A Minibinder Against a DUF4878 Domain Protein from Flavobacterium

Target, a DUF4878 domain-containing protein from Flavobacterium: MRRSISFFAILALFANCNNKSSDETKSPKKADVAEESKSPKETVQAYLSATNHFDFETAKKFLISNKENQMILETLKKMEKSIPDKEKTRFIDKEKKASYFEKEITDSTAQIIVTPDMDAVMPIEFNLKKVNNNWLIESVISH
Starting binder, an 81-residue minibinder: MDELIEAMLDYVRSLKDDGTLTPDVLVEAFRDFLRKLEKQLEEAEGDASLEELEEKILDAIYVIFWQMGGIISSVLRREQQ

Here is the predicted structure of the unmutated complex.
Amino acid sequence: MRRSISFFAILALFANCNNKSSDETKSPKKADVAEESKSPKETVQAYLSATNHFDFETAKKFLISNKENQMILETLKKMEKSIPDKEKTRFIDKEKKASYFEKEITDSTAQIIVTPDMDAVMPIEFNLKKVNNNWLIESVISH
Amino acid sequence: MDELIEAMLDYVRSLKDDGTLTPDVLVEAFRDFLRKLEKQLEEAEGDASLEELEEKILDAIYVIFWQMGGIISSVLRREQQ
């Protein structure tokens, strides 16, 4: 049973016991710095790192909430169940070996082309949009 | 190896023509792809060649996992063309 990993929220309960009298002020300090400093490329890297760890809750945070992105995540979640556990370790850190090309970056949009470090079929294009000062993935296109 | 990847991707692209692009259909296509890969491993029952083929197959699994999201989005966004 692997449900114990999903209980990382229990750590939040324990922090609530220790810091509960204090406040919810912790939320802006870490998010502000990380979100404002994360470039379009870093957003793509973080998304791919999350999916390569099969951490789809974290991956969801880097996507704009739309029908296509929800379908992608739902499909990847279901695909994971078909991958033997011993093969899953080969996914870890694969995104760190990929090549990243910043095709176009404006004040509000970005295009990042990712080429895996292998004889992959096609590069993948990530299209990002700046939302509330955070770069989020609007769409992913394979050619 | 590349042929299996392309065949799976072509199949996914064809699903839009039928209006059947759903997560469950895509996962079944992925499971069928995995079965075909495993049959290639079984048919290649040689000592060293099996290990080399197995590594290539595991990399192909990663590529499909990674590419599936891009194809889904591309197919769904082409409605205007």
């Amino acid at each position: 049973m692997r449900r114990s990993i999903s209980f990382f929220a229990i750590l939040a309960l324990f922090a609530n016991c220790n810091n509960k009298s204090s406040d919810e002020t912790k939320s802006p300090k870490k998010a502000d710095v990380a979100e404002e400093s994360k470039s379009p490329k870093e957003t793509v890297q973080a998304y791919l790192s999350a999916t390569n760890h099969f951490d789809f809750e974290t991956a969801k945070k880097f996507l704009i909430s739309n029908k296509e992105n929800q379908m992608i995540l739902e499909t990847l979640k279901k695909m994971e169940k078909s991958i033997p556990d011993k093969e899953k370790t080969r996914f870890i850190d694969k995104e760190k070996k990929a090549s990243y090309f910043e095709k176009e970056i404006t004040d509000s949009t970005a295009q990042i082309i990712v080429t895996p470090d292998m004889d992959a079929v096609m590069p993948i294009e990530f299209n990002l949009k700046k939302v509330n000062n955070n770069w989020l993935i609007e769409s992913v296109i394979s050619h | 190896m590349d042929e299996l990847i392309e065949a799976m991707l072509d199949y996914v692209r064809s699903l839009k023509d039928d209006g059947t692009l759903t997560p469950d259909v895509l996962v079944e296509a992925f499971r069928d792809f995995l079965r075909k890969l495993e049959k290639q491993l079984e048919e290649a029952e040689g000592d060293a060649s099996l290990e080399e083929l197995e590594e290539k197959i595991l990399d192909a699994i990663y590529v499909i996992f990674w590419q599936m999201g891009g194809i889904i989005s591309s197919v769904l966004r082409r409605e205007q063309q």

The site on the target is a largely nonpolar surface edged with charge. Its helices supply M71, I72, T75, L76, M79 and F91, with K78, E87 and R90 among them; strands and loops add V114, P116, M118, M122, I124 and V140. The binder meets this surface with its helices 2 and 3. In the starting design, helix 2 and the loop before it covered the region around target M71, K78 and M79, while helix 3 ran from target E87 and R90 to the strands. All structures and outcomes here are computed: each effect is a model's estimate of the interface, and none has been tested by experiment.

The first variant, W66F/Q67R, changed two neighbors on helix 3. W66 lay against target L48, V114, P116 and I124; Q67 hydrogen-bonded to the backbone of target M122 and to S142, and touched I124. The predicted effect was positive, and both replacements were carried forward. F66 kept all four of W66's contacts. R67 kept the M122 backbone bond and gained packing against M122, but lost the bond to S142. Arginine's long chain may combine nonpolar contact with a polar tip, though the pair cannot be divided into separate credits.

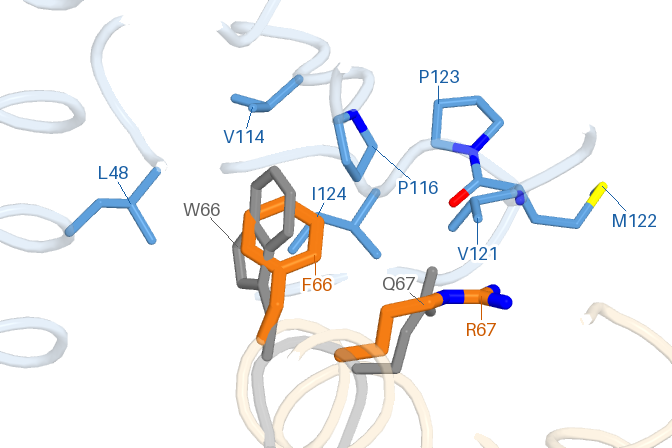
W66F and Q67R near target V114, P116, M122 and I124, with the old side chains in gray, the new ones in orange and the target's residues in blue. The close-ups each come from a single predicted structure, whose polar contacts are dashed; the discussion ignores those that don't recur across predictions.

G69P came next, also on helix 3, where G69 made only slight contact with target I72 and V140. The variant scored above the incumbent and replaced it. P69 rested on target I72, L76 and V140, a gain that outweighed small losses elsewhere. The likely reason is that proline offers nonpolar surface that glycine lacks.

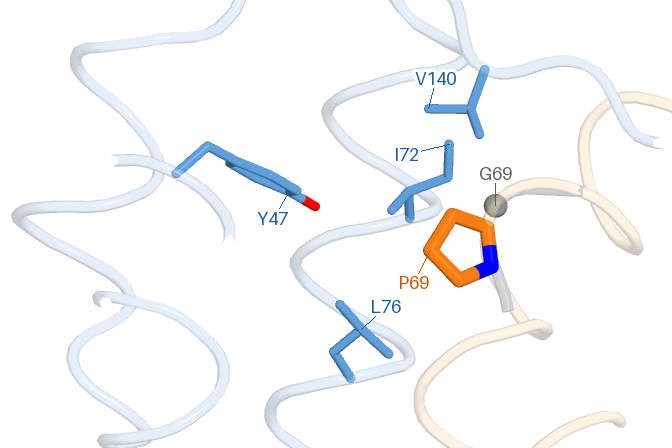
G69P beside target I72, L76 and V140.

T22W/V27D then altered the loop before helix 2 and helix 2 itself. T22 grazed target M71, and V27 packed against target K78. The modelled interface neither improved nor deteriorated, so the incumbent stayed. W22 gained firm contact with M71, but the binder's L21 lost its own, and D27 still touched K78. One contact with M71 may simply have been exchanged for another.

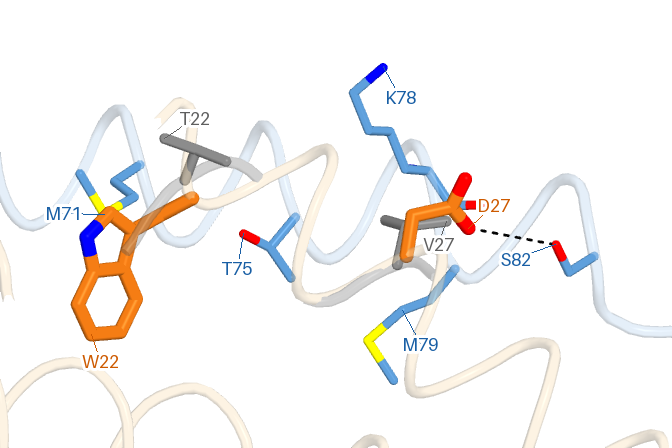
T22W and V27D near target M71 and K78.

The next variant, F30L/P69Y, touched both helices. F30 lay against target M79, S82 and I83; P69 covered target I72, L76 and V140. It was computed to be strongly unfavorable, and the incumbent was kept. Neither new side chain could be placed with confidence, so the contacts do not show which replacement did the harm, or how.

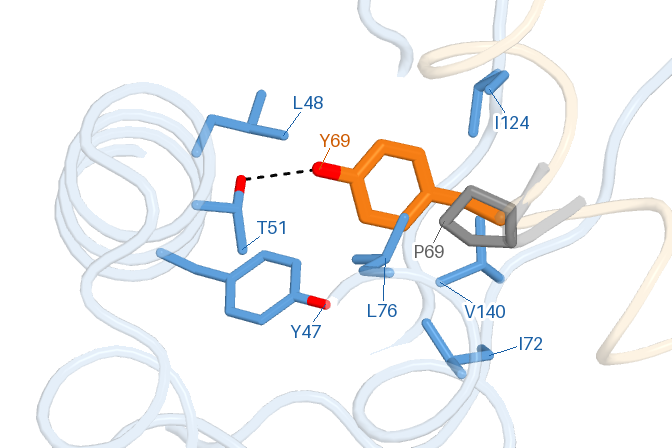
P69Y near target I72, L76 and V140.

R31I/D59Q removed a charge from each helix. R31 hydrogen-bonded to target S82, while D59 formed a salt bridge with target R90 and touched M118. The variant scored level with the incumbent, which stayed. I31 only grazed S82, and Q59 kept M118 but not the salt bridge. Meanwhile the binder's L58 gained target F91 and its F65 gained I83; these nonpolar contacts may have offset the lost polar ones.

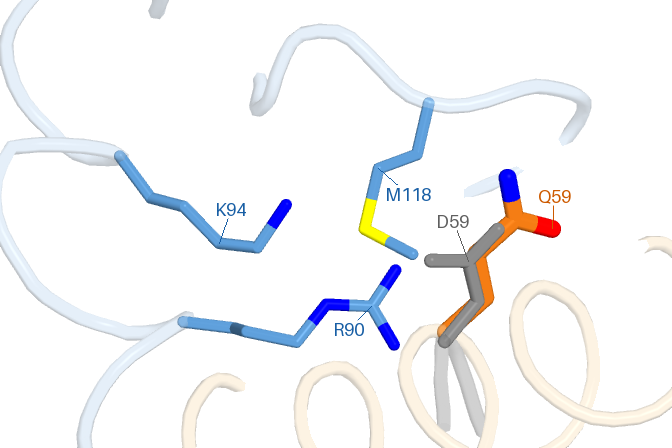
D59Q near target R90, K94 and M118.

L58A was tried alone. On helix 3, L58 packed against target E87 and R90, two charged residues. The variant was expected to be a stronger binder than the incumbent and took its place. A58 kept R90 and gave up E87. A bulky nonpolar side chain gains little beside charged groups, which may be why a smaller one suited this spot.

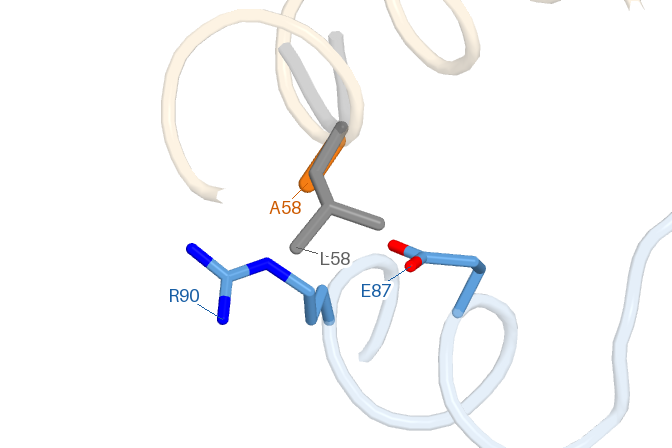
L58A beside target E87 and R90.

D59Y/F66N put an aromatic residue at one helix 3 position and removed one from another. D59 touched target M118; F66 rested on V114, P116 and I124. No clear predicted change followed, and the incumbent stayed. Y59 kept M118, but N66 made only slight contacts, among them L48, N52 and I124, and the binder's Y62 and V63 both lost M118. The one gain, F65 against I83, does not obviously account for so even a result.

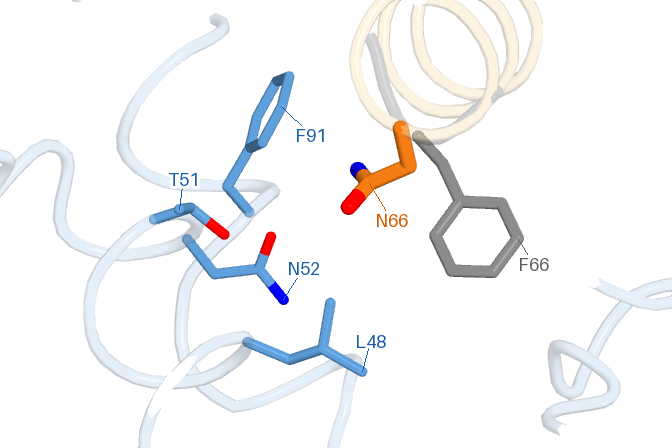
F66N near target L48, T51, N52 and F91, with the old binder laid onto the new pose.

F65M tested the side chain reaching into the pocket formed by target T51, F54, F56, L76, M79 and F91. The variant was predicted to be about equal to the incumbent, which was retained. M65 held L76, M79 and F91 and added I83, but lost T51, F54 and F56. Methionine is also large and nonpolar, which probably explains why the exchange cost so little.

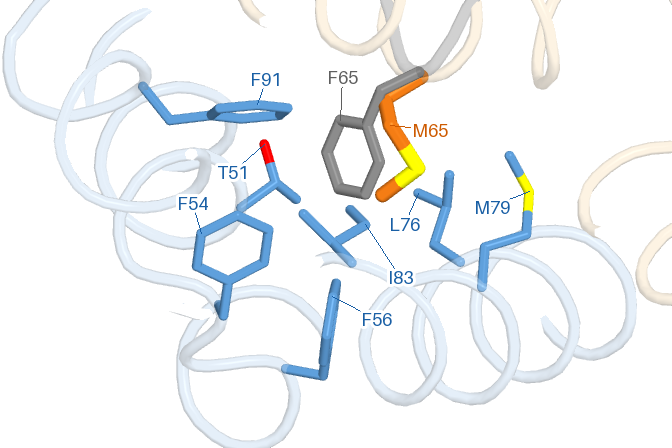
F65M among target F54, L76, M79 and F91.

L21E changed the loop before helix 2, where L21 packed against target M71. The variant scored below the incumbent and was set aside. E21 found no steady partner on the target, and the binder's P23 and L26 lost contacts too. A charged side chain is a poor match for nonpolar M71.

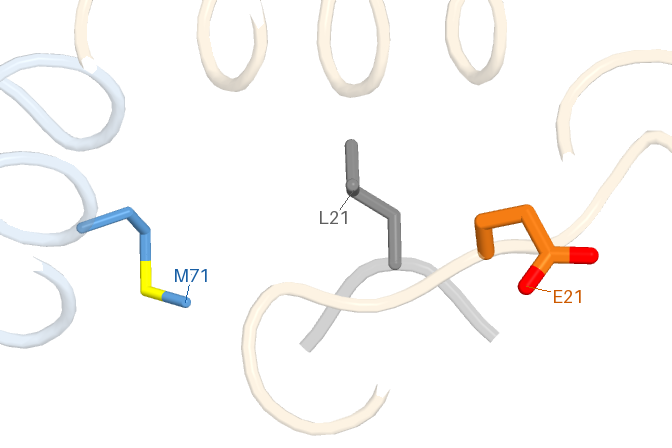
L21E near target M71.

L21K/A58V returned to two of these positions. L21 still packed against target M71, and A58 against target R90. The predicted effect was strongly negative, leaving the incumbent in place. K21 barely reached M71, while V58 touched both E87 and R90. A charge facing M71 and added bulk beside charged residues are both plausible causes, but the variant does not separate them.

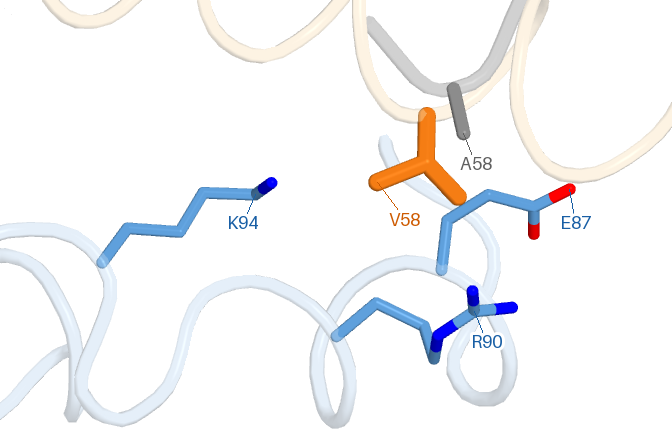
A58V near target E87, R90 and K94.

V27A trimmed a helix 2 side chain that packed against target K78. The variant came out even with the incumbent, which stayed. A27 still touched K78, and the binder's D24 now did so as well, while R31 exchanged its hydrogen bond to S82 for packing. The smaller side chain apparently gave up little that mattered.

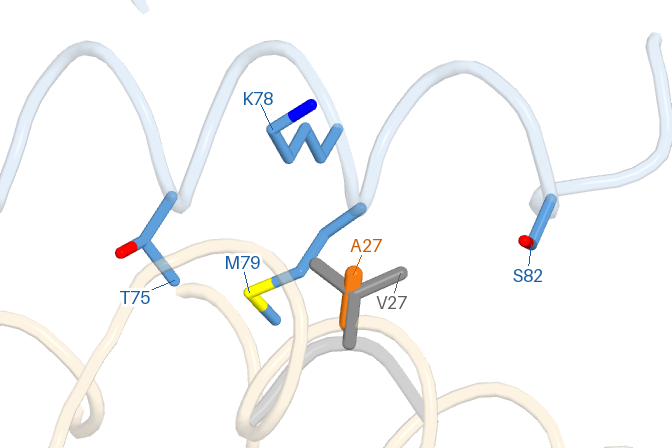
V27A near target K78, M79 and S82.

V27N/F65I paired that position with the pocket residue. V27 packed against target K78; F65 filled the pocket lined by T51, F54, F56, L76, M79 and F91. The computed interface was about as good as before, and the incumbent remained. N27 kept K78 and hydrogen-bonded to S82, while R31 lost its bond to S82. I65 touched only M79, I83 and F91. The new polar contact may have balanced the thinner packing.

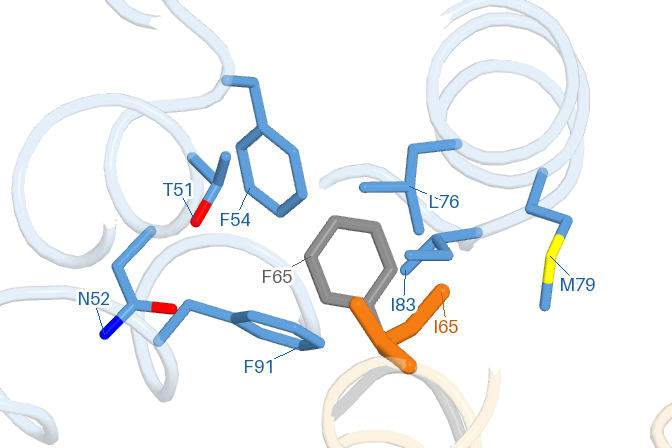
F65I near target F54, L76, M79, I83 and F91.

F30W enlarged an aromatic residue on helix 2 that lay against target M79, S82 and I83. The variant was predicted to do neither better nor worse, so the incumbent stayed. W30 kept M79 and I83 and added a hydrogen bond to the backbone of M79, but P23 lost K78 and I61 lost I83. Gains and losses may have cancelled.

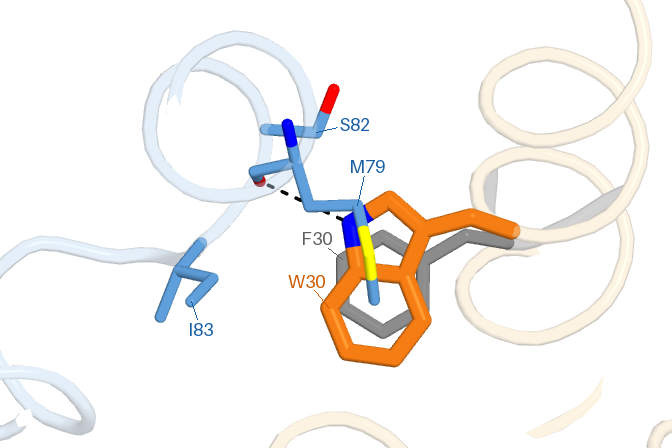
F30W near target M79, S82 and I83.

P23L/L76V changed the start of helix 2 and the far end of helix 3. P23 packed against target M71, E74 and K78; L76 against E68 and M71. The variant was computed to be favorable, and both replacements entered the new incumbent. L23 kept only M71, whereas V76 held E68 and M71 and added K67. Elsewhere L26 reached M79, and L34 and F65 reached I83, although L21 lost M71 and D24 lost its salt bridge with K78. The added nonpolar contacts around M79 and I83 may explain the gain, but neither replacement can claim it alone.

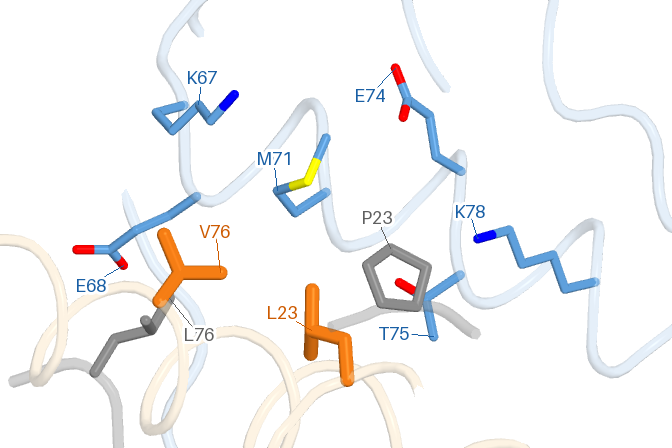
P23L and L76V near target K67, E68, M71 and K78.

F65W placed the largest aromatic residue in the pocket, where F65 now touched target F54, L76, M79, I83 and F91. The modelled interface was essentially unchanged, and the incumbent stayed. W65 kept all five contacts and added F56 and E80, while P69 lost L76. The extra surface may have brought too little net contact to matter.

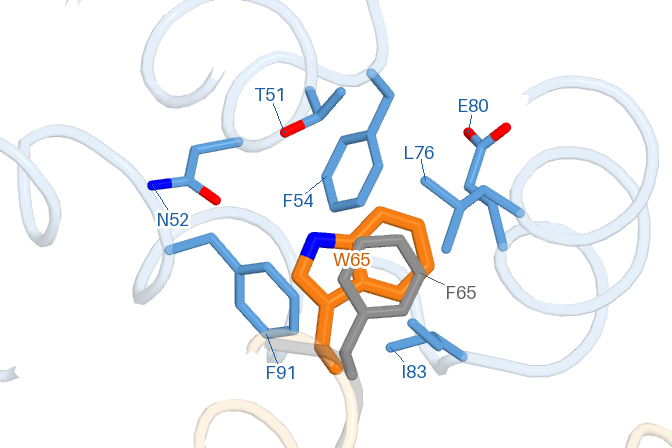
F65W near target F54, L76, E80, I83 and F91.

E38Q/I72A combined a helix 2 residue that had no steady target contact with a helix 3 residue packed against target M71, I72, T75 and L76. The variant was expected to be a weaker binder than the incumbent, which was kept. Q38 still touched nothing steadily, and A72 retained only T75. The loss of nonpolar surface at position 72 is the likelier cause, though it was not tested alone. New salt bridges from D24 to K78 and from E54 to K86 did not make up the difference.

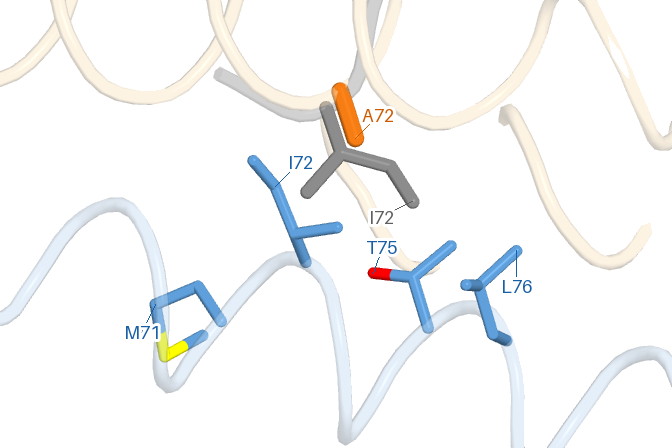
I72A near target M71, I72, T75 and L76.

L26P/R67Q altered helix 2 and helix 3 together. L26 packed against target M79. R67 hydrogen-bonded through its side chain to the backbones of M122 and H143, and through its own backbone to S142. The variant scored far below the incumbent, which stood. P26 only grazed T75, and Q67 kept the M122 bond but not the other two. Proline tends to disrupt a helix when placed inside one, so L26P is a plausible cause, but the loss of arginine cannot be excluded.

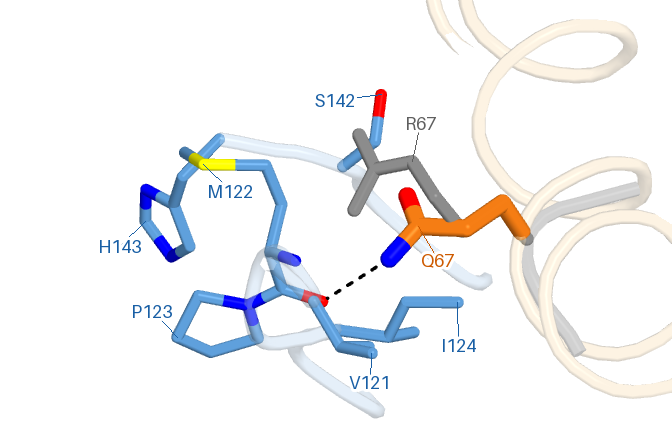
R67Q near target M122, S142 and H143.

The best design overall was therefore the P23L/L76V variant, which also carried W66F, Q67R, G69P and L58A. It was predicted to be far better than the starting design.

Final binder: MDELIEAMLDYVRSLKDDGTLTLDVLVEAFRDFLRKLEKQLEEAEGDASLEELEEKIADAIYVIFFRMPGIISSVVRREQQ

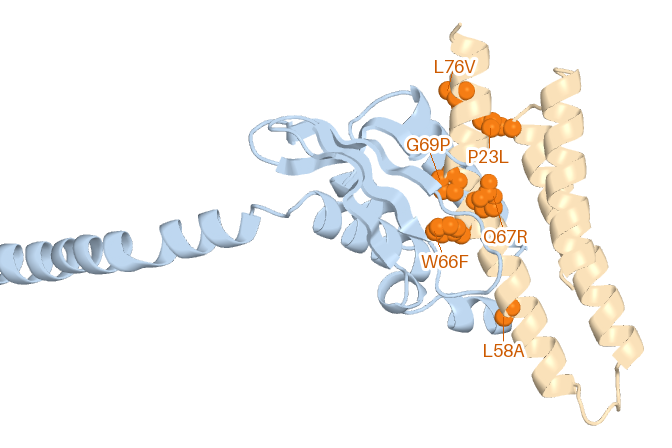
The whole final complex, with the target in pale blue, the binder in pale orange and the side chains that differ from the start as orange spheres.

For this target, the predictions favor a binder whose two helices cover the nonpolar strip from M71 to F91 and reach the strands beyond. Position 65 needs a sizable nonpolar side chain: phenylalanine, methionine and tryptophan scored alike, as did isoleucine when paired with V27N. Position 69 favored proline over glycine, and position 58, beside E87 and R90, favored alanine over leucine. Position 21 is best kept nonpolar; glutamate was unfavorable alone, and lysine was part of a variant that fared far worse. Isoleucine at 72 and leucine at 26 also look worth keeping, though each was replaced only alongside another residue. So does arginine at 67, which arrived and was removed in company.

Other positions were more forgiving. Position 27 accepted small or polar side chains, and position 30 accepted tryptophan, while leucine there was tried only in a failing pair. Phenylalanine at 66 makes good contacts with V114, P116 and I124, yet a pair containing asparagine there scored no worse, so its importance remains uncertain. The predictions advise against charge facing M71 and, more tentatively, against extra bulk at 58 or proline within helix 2. They also suggest that a new contact is worth little if a neighbor loses one to make it.